# Side-chain chemistry at an antibody interface with a C2 domain protein

A binding site that combines nonpolar side chains, charges and exposed backbone poses a problem of compensation: covering it strips away water, and each buried polar group then needs a new partner. The strands and loops considered here, on a C2 domain containing protein from *Trichomonas vaginalis*, present such a surface to an antibody Fv. All structures and effects on binding are computed by a predictive model, not measured.

Target sequence: MSKLQVVVMEARGVPKVDVVGWSDPYVQVKVNDGKVVETKVRKNEKNPVWDKRFQFNATSKDTLHLRLMDKDAISKDDPIGEIVIPLGSFKVGEFQCAWFPVKLYPDVKPDKTPCQIRLLIELLP

Starting Fv: VH: EVQLVESGGGLVQPGGSLRLSCAASGLTVRKNWMSWVRQAPGKGLEWVSVFDTSWGNINADSVKGRFTISRDNSKNTLYLQMNSLRAEDTAVYYCARERSFYAFDVWGQGTTVTVSS VL: DIQMTQSPSSLSASVGDRVTITCRASQSIIGLLNWYQQKPGKAPKLLIYAASKLQSGVPSRFSGSGSGTDFTLTISSLQPEDFAIYYCQETNIFTFKSTFGPGTKVDIK

Backbone model:
């Protein structure tokens, strides 16, 4: 039975969703249709750092889904974009640390810097 | 009911230009990832372009530098500007909405482009 | 870039048959593979997304499986309305470019 470790390390180029200031970003994480877990909110950050470790039961047949969100104190939180990573390209015991591009939702105005999340991903025995 | 309706196809000579339109109803173009997909007569499906909010468009290599995807959110319409047309661009062109997981779950009926002298 | 093949390119089958169609990628593509049905003169219709998830409104006789480079679409008991061309499709998660397979034609035997 494989376990998946994911560290949601940091992001860069997070778009502004408010008129004033930067977004309040956090990341939602799930495997397939499983339970959603979240990082803490980083207030007013274009380049947030979370360094949050998550662990899941998962196999190479599963899909890791991340959703970048902006916390809104008054209304529903604004989705910024998503990253969808099928686990089939990972070998058990393989450690991957890379910047993954965020596919911005179509109503999000991009920053000049591409929006990316730095992830550490390891599929364990 | 969600509907996508393509228009603007026709007969054009090599080297010519056409602009295709995709009018959306029941969905908002501003809030949905949208692509163009084409199918040459008797051939398979070929993805052409997707609108990317960061760069305006992402194109297949076969049309790079010649085609430009765009949108007009006030008219709820997606566009494909096709320049320097070639015989191999002859196809039915579909507008499609991409859902999560990069799947095309809503398609228009298509509009036919014929490039011949 | 990822190249896709499908096997077989065509097949003939009878109503009630179990039909299996394979899609192969030139390198591991991770299970973002989707399946479409297209009937003559019609737009494609999404059947399966994320390798194995059934699109809403699609009959349960359709199923998908696979990971890495090899993916399978299965029709458990072929019906008269299932005679069509079936396409697989993937999207590169780093470039957001999509690629369709060449198609598999399912004909009446």
């Amino acid at each position: 039975m494989s376990k998946l470790q994911v560290v949601v390390m940091e992001a860069r180029g997070v778009p502004k969703v408010d008129v004033v200031g930067w977004s309040d970003p956090y990341v939602q994480v799930k495997v397939n249709d499983g339970k959603v877990v979240e990082t803490k909110v980083r207030k007013n950050e274009k380049n947030p750092v979370w360094d949050k470790r998550f662990q899941f039961n998962a196999t190479s047949k599963d899909t890791l889904h991340l959703r970048l969100m902006d916390k809104d104190a008054i209304s529903k939180d604004d989705p910024i974009g998503e990253i969808v990573i099928p686990l089939g390209s990972f070998k058990v015991g393989e450690f991957q640390c890379a910047w993954f591009p965020v596919k911005l939702y179509p109503d999000v105005k991009p920053d000049k810097t591409p929006c990316q999340i730095r992830l550490l991903i390891e599929l364990l025995p | 009911e969600v509907q996508l309706v393509e228009s603007g196809g026709g007969l054009v000579q090599p080297g010519g230009s056409l602009r295709l339109s995709c009018a959306a109803s029941g969905l908002t173009v501003r809030k949905n990832w949208m692509s163009w997909v084409r199918q040459a007569p008797g051939k398979g499906l070929e993805w052409v372009s997707v609108f990317d909010t960061s760069w305006g468009n992402i194109n297949a290599d076969s049309v790079k530098g010649r085609f430009t995807i765009s949108r007009d959110n006030s008219k709820n319409t997606l566009y494909l500007q096709m320049n320097s047309l070639r015989a191999e661009d002859t196809a039915v062109y579909y507008c499609a909405r991409e859902r999560s997981f990069y799947a095309f779950d809503v398609w228009g009926q298509g509009t036919t482009v014929t490039v011949s002298s | 870039d990822i190249q896709m093949t499908q096997s077989p390119s065509s097949l003939s089958a009878s109503v009630g048959d179990r039909v299996t169609i394979t899609c192969r990628a030139s390198q591991s593509i991770i299970g973002l593979l989707n399946w479409y049905q297209q009937k003559p003169g019609k737009a494609p219709k999404l059947l399966i997304y994320a390798a194995s998830k059934l699109q809403s409104g699609v009959p349960s006789r359709f199923s998908g499986s696979g990971s890495g480079t090899d993916f399978t679409l299965t029709i458990s008991s072929l019906q008269p309305e299932d005679f069509a061309i079936y396409y697989c499709q993937e999207t590169n998660i780093f470039t957001f470019k999509s690629t369709f397979g060449p198609g598999t034609k399912v004909d009446i035997k």

Binder residues are marked HC (heavy chain) or LC (light chain), and unmarked residues belong to the target. Numbering is sequential along each chain. Every design is compared with its parent, the best design up to that point.

Initially, HC Trp33 lies against Glu82 and the loop from Lys103 to Pro106, while HC Arg30 and HC Glu98 form salt bridges with Asp107 and Lys103, respectively. The light chain covers Val84, Pro86, Phe100 and Pro101.

## HC Arg30His

For predicted binding, HC Arg30His is strongly detrimental. Arginine engages Asp107 through packing, a salt bridge and a hydrogen bond between backbones, whereas the shorter, largely uncharged histidine only grazes Pro106 and Asp107. HC Ser100 also loses its hydrogen bond to Glu82. The penalty may reflect this wider disengagement more than charge alone, and the parent is retained.

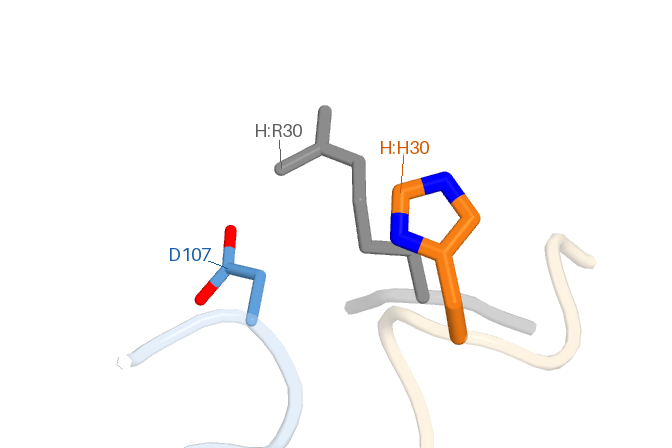
HC Arg30His beside Asp107, with the old side chain in gray, the new in orange and the target residue in blue. Throughout, dashed lines are the polar contacts of just the one model drawn; a bond that most other predictions lack is treated as absent in the text.

## LC Gly31Ile

When LC Gly31Ile is tried, modelled binding holds steady. Glycine brushes Pro86, and the bulkier isoleucine merely skims Pro86 and Ser89, suggesting that little of it is buried. LC Ile30 gains contact with Phe90, but LC Lys53 loses its salt bridge to Asp33. The mutation is not adopted.

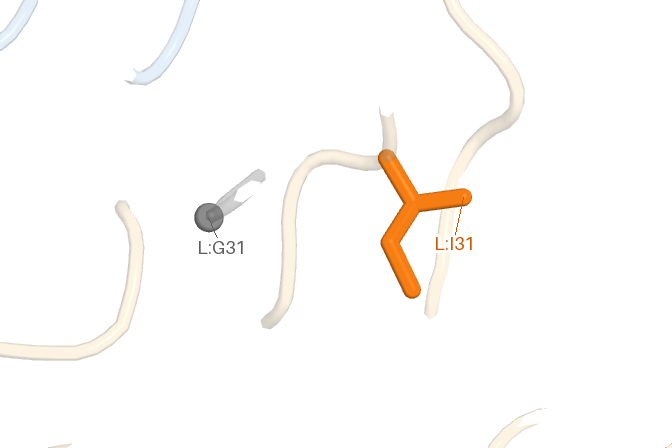
LC Gly31Ile, with the parent superposed on the new pose and no target residue near enough to draw.

## HC Arg30Ser/Thr53Pro

Grafting HC Arg30Ser/Thr53Pro onto the parent leaves its predicted grip essentially unchanged. Serine keeps only the backbone hydrogen bond to Asp107, while proline rests on Pro106, where threonine has no stable contact. The LC Lys53 salt bridge disappears again. Either the arginine side chain is dispensable or proline offsets its loss; neither mutation is kept.

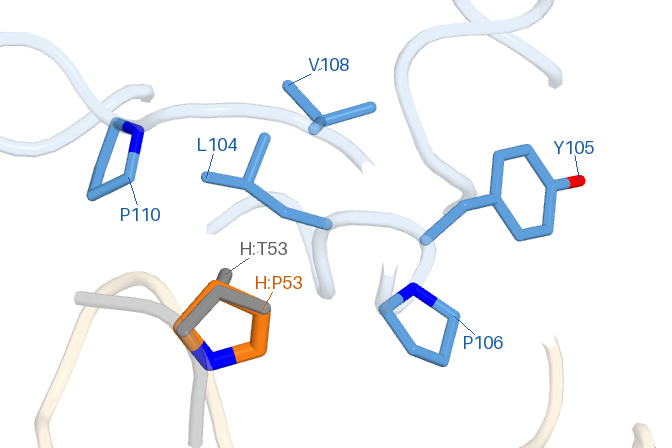
HC Thr53Pro near Leu104, Tyr105, Pro106, Val108 and Pro110.

## HC Thr53Lys

Under HC Thr53Lys, computed affinity moves sharply downward. Lysine gains packing against Pro110, so the contacts do not explain the decline. One possibility is that a long, charged side chain is costly to desolvate beside this proline-rich loop. Threonine stays.

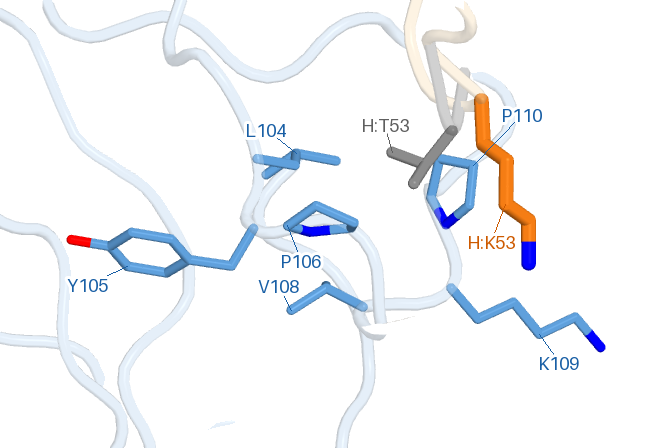
HC Thr53Lys near Leu104, Pro106, Lys109 and Pro110.

## LC Phe96Leu

LC Phe96Leu is predicted to be highly detrimental to binding. Phenylalanine lies against Pro101 and Lys103, where its flat ring suits the proline and the lysine methylenes. The leucine design cannot be placed reliably on the target, so the need for that ring remains an inference. The parent stands.

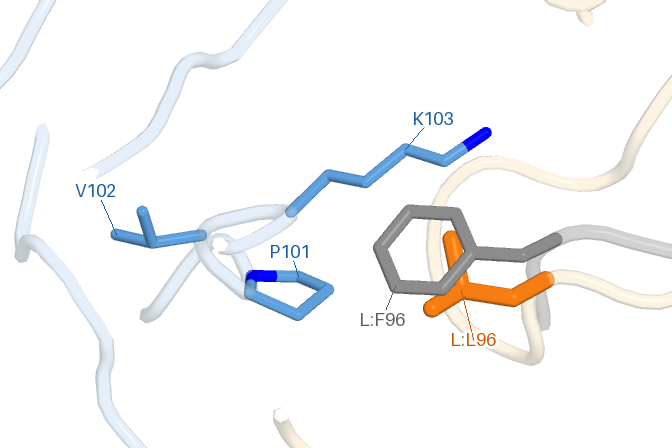
LC Phe96Leu with Pro101, Val102 and Lys103.

## LC Leu32Phe

With LC Leu32Phe, binding rises according to the model. Leucine covers Val84 and Pro86; phenylalanine keeps both and extends to Thr63 and Ile85. Broader burial of this largely nonpolar strand surface plausibly outweighs the accompanying loss of the LC Lys53 salt bridge. This design becomes the parent.

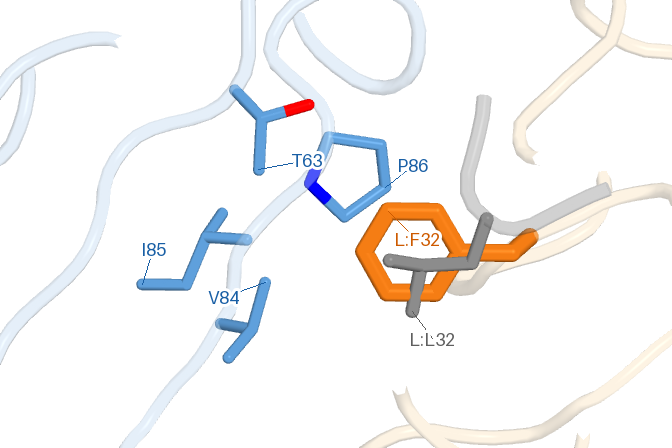
LC Leu32Phe against Thr63, Val84, Ile85 and Pro86.

## LC Ile93Phe

Introducing LC Ile93Phe loosens the new parent's predicted grip. Isoleucine contacts Ile85 and Phe100, and phenylalanine adds Pro86, so lost packing is not the evident cause. A rigid ring may fit this space less comfortably than a branched aliphatic group. Isoleucine is retained.

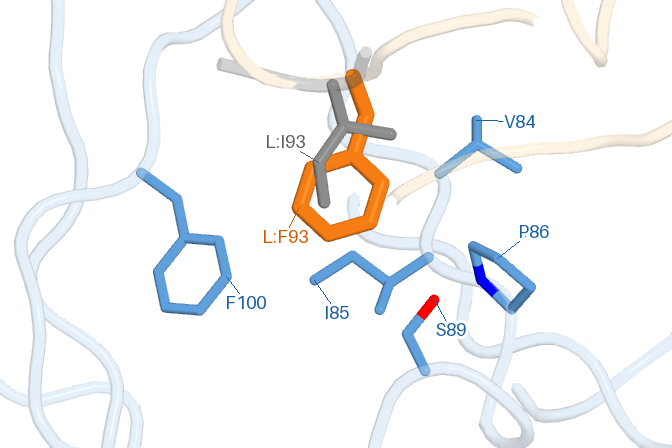
LC Ile93Phe among Val84, Ile85, Pro86, Ser89 and Phe100.

## HC Thr53Val/LC Phe94Tyr

Under HC Thr53Val/LC Phe94Tyr, expected affinity does not appreciably move. In the current parent, threonine touches Pro106 and hydrogen-bonds to the backbone of Tyr105 and Val108. The similarly sized valine exchanges those bonds for packing across Leu104, Pro106 and Pro110, perhaps an even trade. Tyrosine preserves the ring contacts with Phe100 and Pro101. Neither is carried forward.

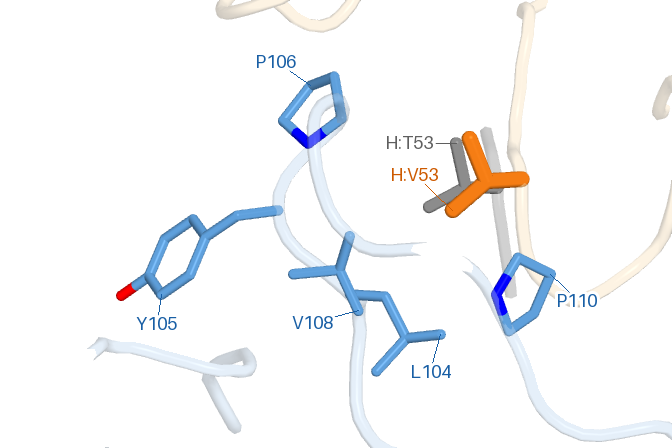
HC Thr53Val beside Leu104, Tyr105, Pro106, Val108 and Pro110.

## HC Trp55Arg/Tyr102Phe

For modelled binding, HC Trp55Arg/Tyr102Phe is beneficial. Arginine gives up tryptophan's contact with Pro114 and finds no lasting partner, while phenylalanine settles against Lys103, which tyrosine only brushes in the parent. Removing the hydroxyl may let the ring approach more closely, and arginine may be better suited to solvent, but their contributions cannot be separated. Both enter the parent.

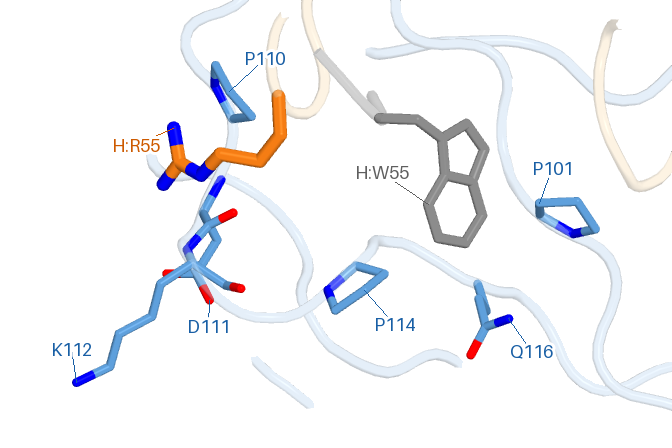
HC Trp55Arg near Pro110, Asp111, Lys112 and Pro114.

## LC Ile29Thr/Ile93Leu

When LC Ile29Thr/Ile93Leu is tried, predicted binding drops steeply. The backbone hydrogen bond from LC Ile29 to Ser89 gives way to a glancing contact, and LC Leu93 keeps Ile85 and Phe100 but loses Pro86, which isoleucine reaches in this parent. Either the added polarity or the shifted branching could unseat these binder loops. The pair is discarded.

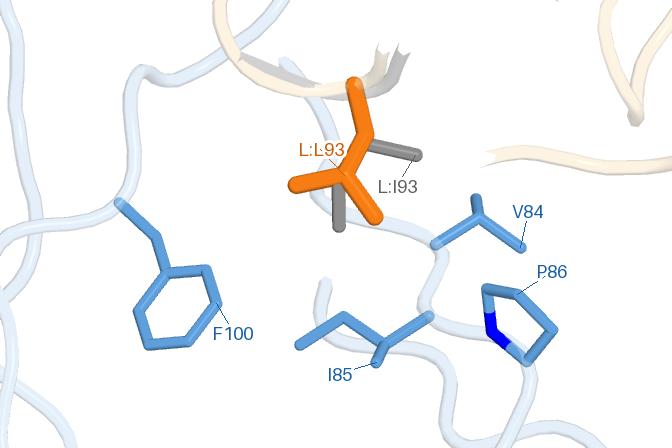
LC Ile93Leu with Val84, Ile85, Pro86 and Phe100.

## HC Arg55Val

Grafting HC Arg55Val onto the parent leaves its computed grip about the same. Neither residue contacts the target consistently, which suggests that arginine's charge contributes little here. The parent is unchanged.

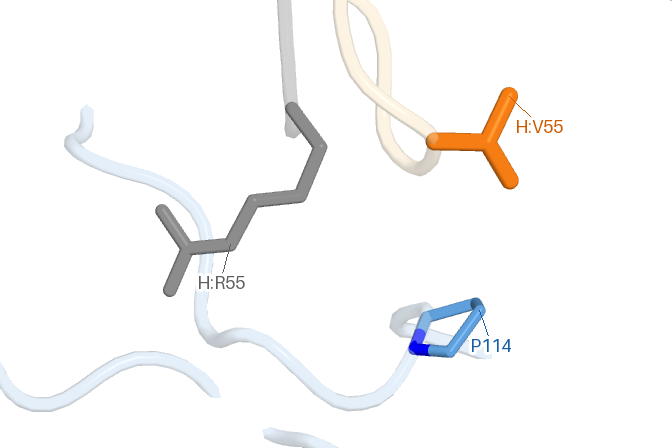
HC Arg55Val near Pro114, with the parent superposed on the new pose.

## HC Ser54Asn/Arg99Gly

Under HC Ser54Asn/Arg99Gly, predicted affinity moves upward. Serine only skirts Leu104, Pro110 and Asp111, whereas asparagine hydrogen-bonds to the backbone of Val102 and Cys115 and packs against Leu104 and Cys115. An amide, both donor and acceptor, is well suited to exposed backbone. Glycine lightly touches Lys103 and replaces an arginine without a steady target partner, possibly easing charge repulsion. Either mutation may contribute, and both pass into the parent.

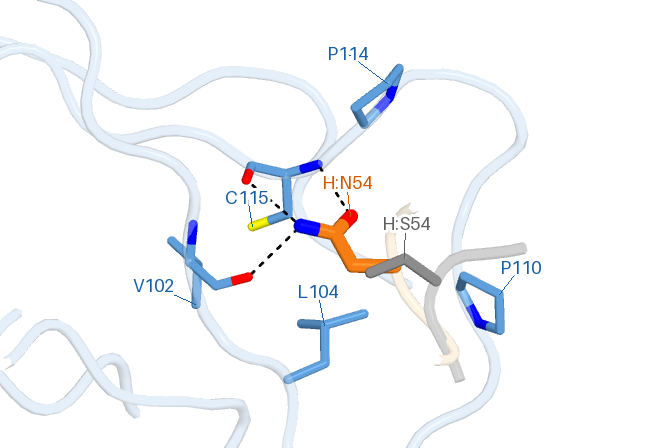
HC Ser54Asn among Val102, Leu104, Pro110, Pro114 and Cys115.

## HC Phe102Tyr/LC Phe32Leu

The double reversion HC Phe102Tyr/LC Phe32Leu is severely detrimental to computed binding. Tyrosine still meets Lys103, but leucine relinquishes Thr63 and Ile85. HC Ser100 also loses its bond to Glu82, and LC Ile93 its contact with Pro86. The result agrees with the earlier benefit of LC Phe32, although the restored hydroxyl may share responsibility. Both phenylalanines stay.

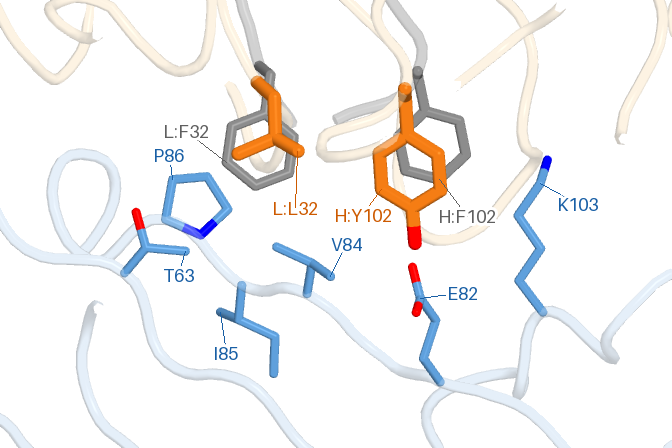
LC Phe32Leu and HC Phe102Tyr with Thr63, Glu82, Val84, Ile85, Pro86 and Lys103.

## HC Arg30Asn/LC Phe94Trp

With HC Arg30Asn/LC Phe94Trp, binding drops in the model. Asparagine preserves the packing and backbone bond to Asp107, which gains a salt bridge from HC Lys31, and tryptophan adds Ala98 to its contacts with Phe100 and Pro101. However, hydrogen bonds from HC Ser100 to Glu82 and LC Ile29 to Ser89 vanish, and LC Phe32 loses Ile85. The larger indole may displace the interface, though its effect is not isolated. The parent is kept.

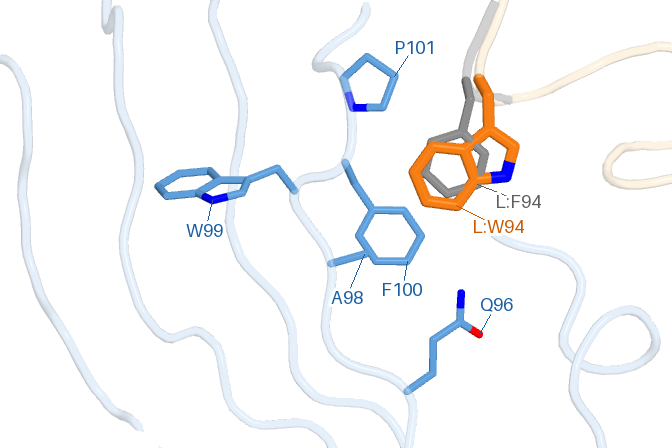
LC Phe94Trp beside Gln96, Ala98, Trp99, Phe100 and Pro101.

## HC Asn54Trp/LC Ile93Gly

Adding HC Asn54Trp/LC Ile93Gly greatly loosens the parent's predicted grip. No dependable binding geometry emerges, so the new contacts are unknown. Tryptophan removes the amide that bonds to Val102 and Cys115, and glycine removes the side chain covering Ile85, Pro86 and Phe100. Either loss might suffice, and the design is set aside.

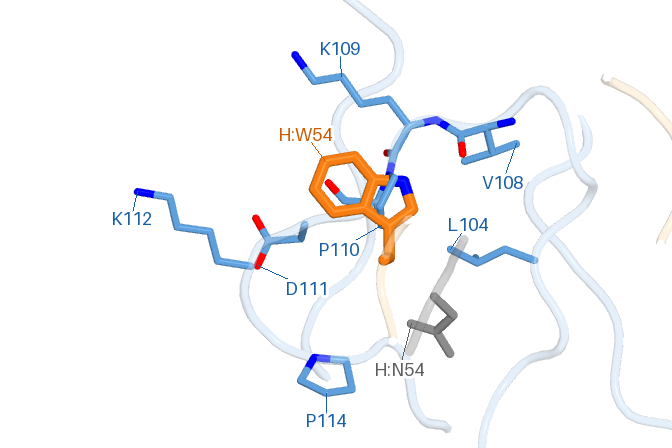
HC Asn54Trp, superposed on the parent's pose, near Leu104, Val108, Pro110 and Pro114.

## HC Glu98Tyr

Under HC Glu98Tyr, modelled affinity moves far downward. Glutamate's salt bridge with Lys103 is replaced by a hydrogen bond from the tyrosine backbone. This probably leaves the lysine charge poorly compensated among the binder's aromatic rings, and glutamate is retained.

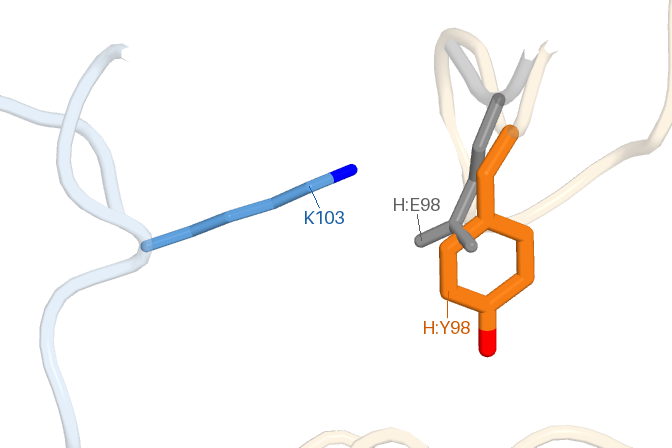
HC Glu98Tyr beside Lys103.

## The resulting Fv and the preferences of the site

The best design carries HC Ser54Asn/Trp55Arg/Arg99Gly/Tyr102Phe and LC Leu32Phe, and is predicted to bind far better than the starting Fv, with a confidently modelled interface.

Final Fv: VH: EVQLVESGGGLVQPGGSLRLSCAASGLTVRKNWMSWVRQAPGKGLEWVSVFDTNRGNINADSVKGRFTISRDNSKNTLYLQMNSLRAEDTAVYYCAREGSFFAFDVWGQGTTVTVSS VL: DIQMTQSPSSLSASVGDRVTITCRASQSIIGFLNWYQQKPGKAPKLLIYAASKLQSGVPSRFSGSGSGTDFTLTISSLQPEDFAIYYCQETNIFTFKSTFGPGTKVDIK

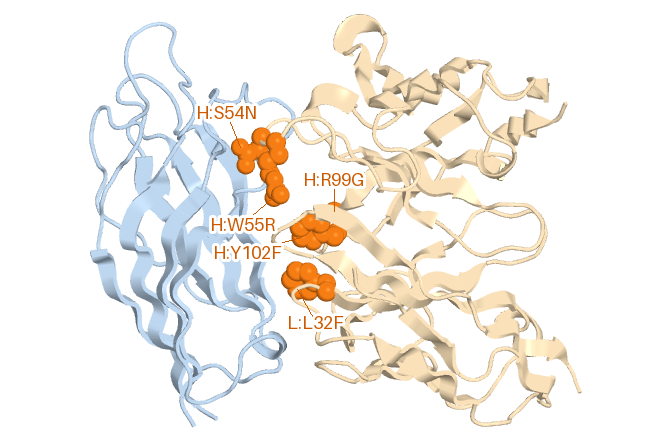
The final complex, with the target in pale blue, the binder in pale orange and the mutated side chains as orange spheres.

The predictions favor closely fitted nonpolar residues over the target's strands: phenylalanine at LC 32 across Thr63 and Val84 to Pro86, supported by HC Phe101, with LC Ile93, LC Phe94 and LC Phe96 around Phe100 and Pro101. At Lys103 they favor a countercharge from HC Glu98 and aromatic packing from HC Trp33, HC Phe102 and LC Phe96.

Along the loops, the preferred design pairs with target backbone through the amide of HC Asn54, the compact HC Thr53, HC Trp33, HC Arg71 and the main chain of HC Arg30. HC 55 appears permissive. The predictions disfavor histidine at HC 30, lysine at HC 53, tyrosine at HC 98, leucine at LC 96 and replacement of LC Ile93. Added bulk is expected to help only where it extends packing while preserving the neighboring fit and hydrogen bonds.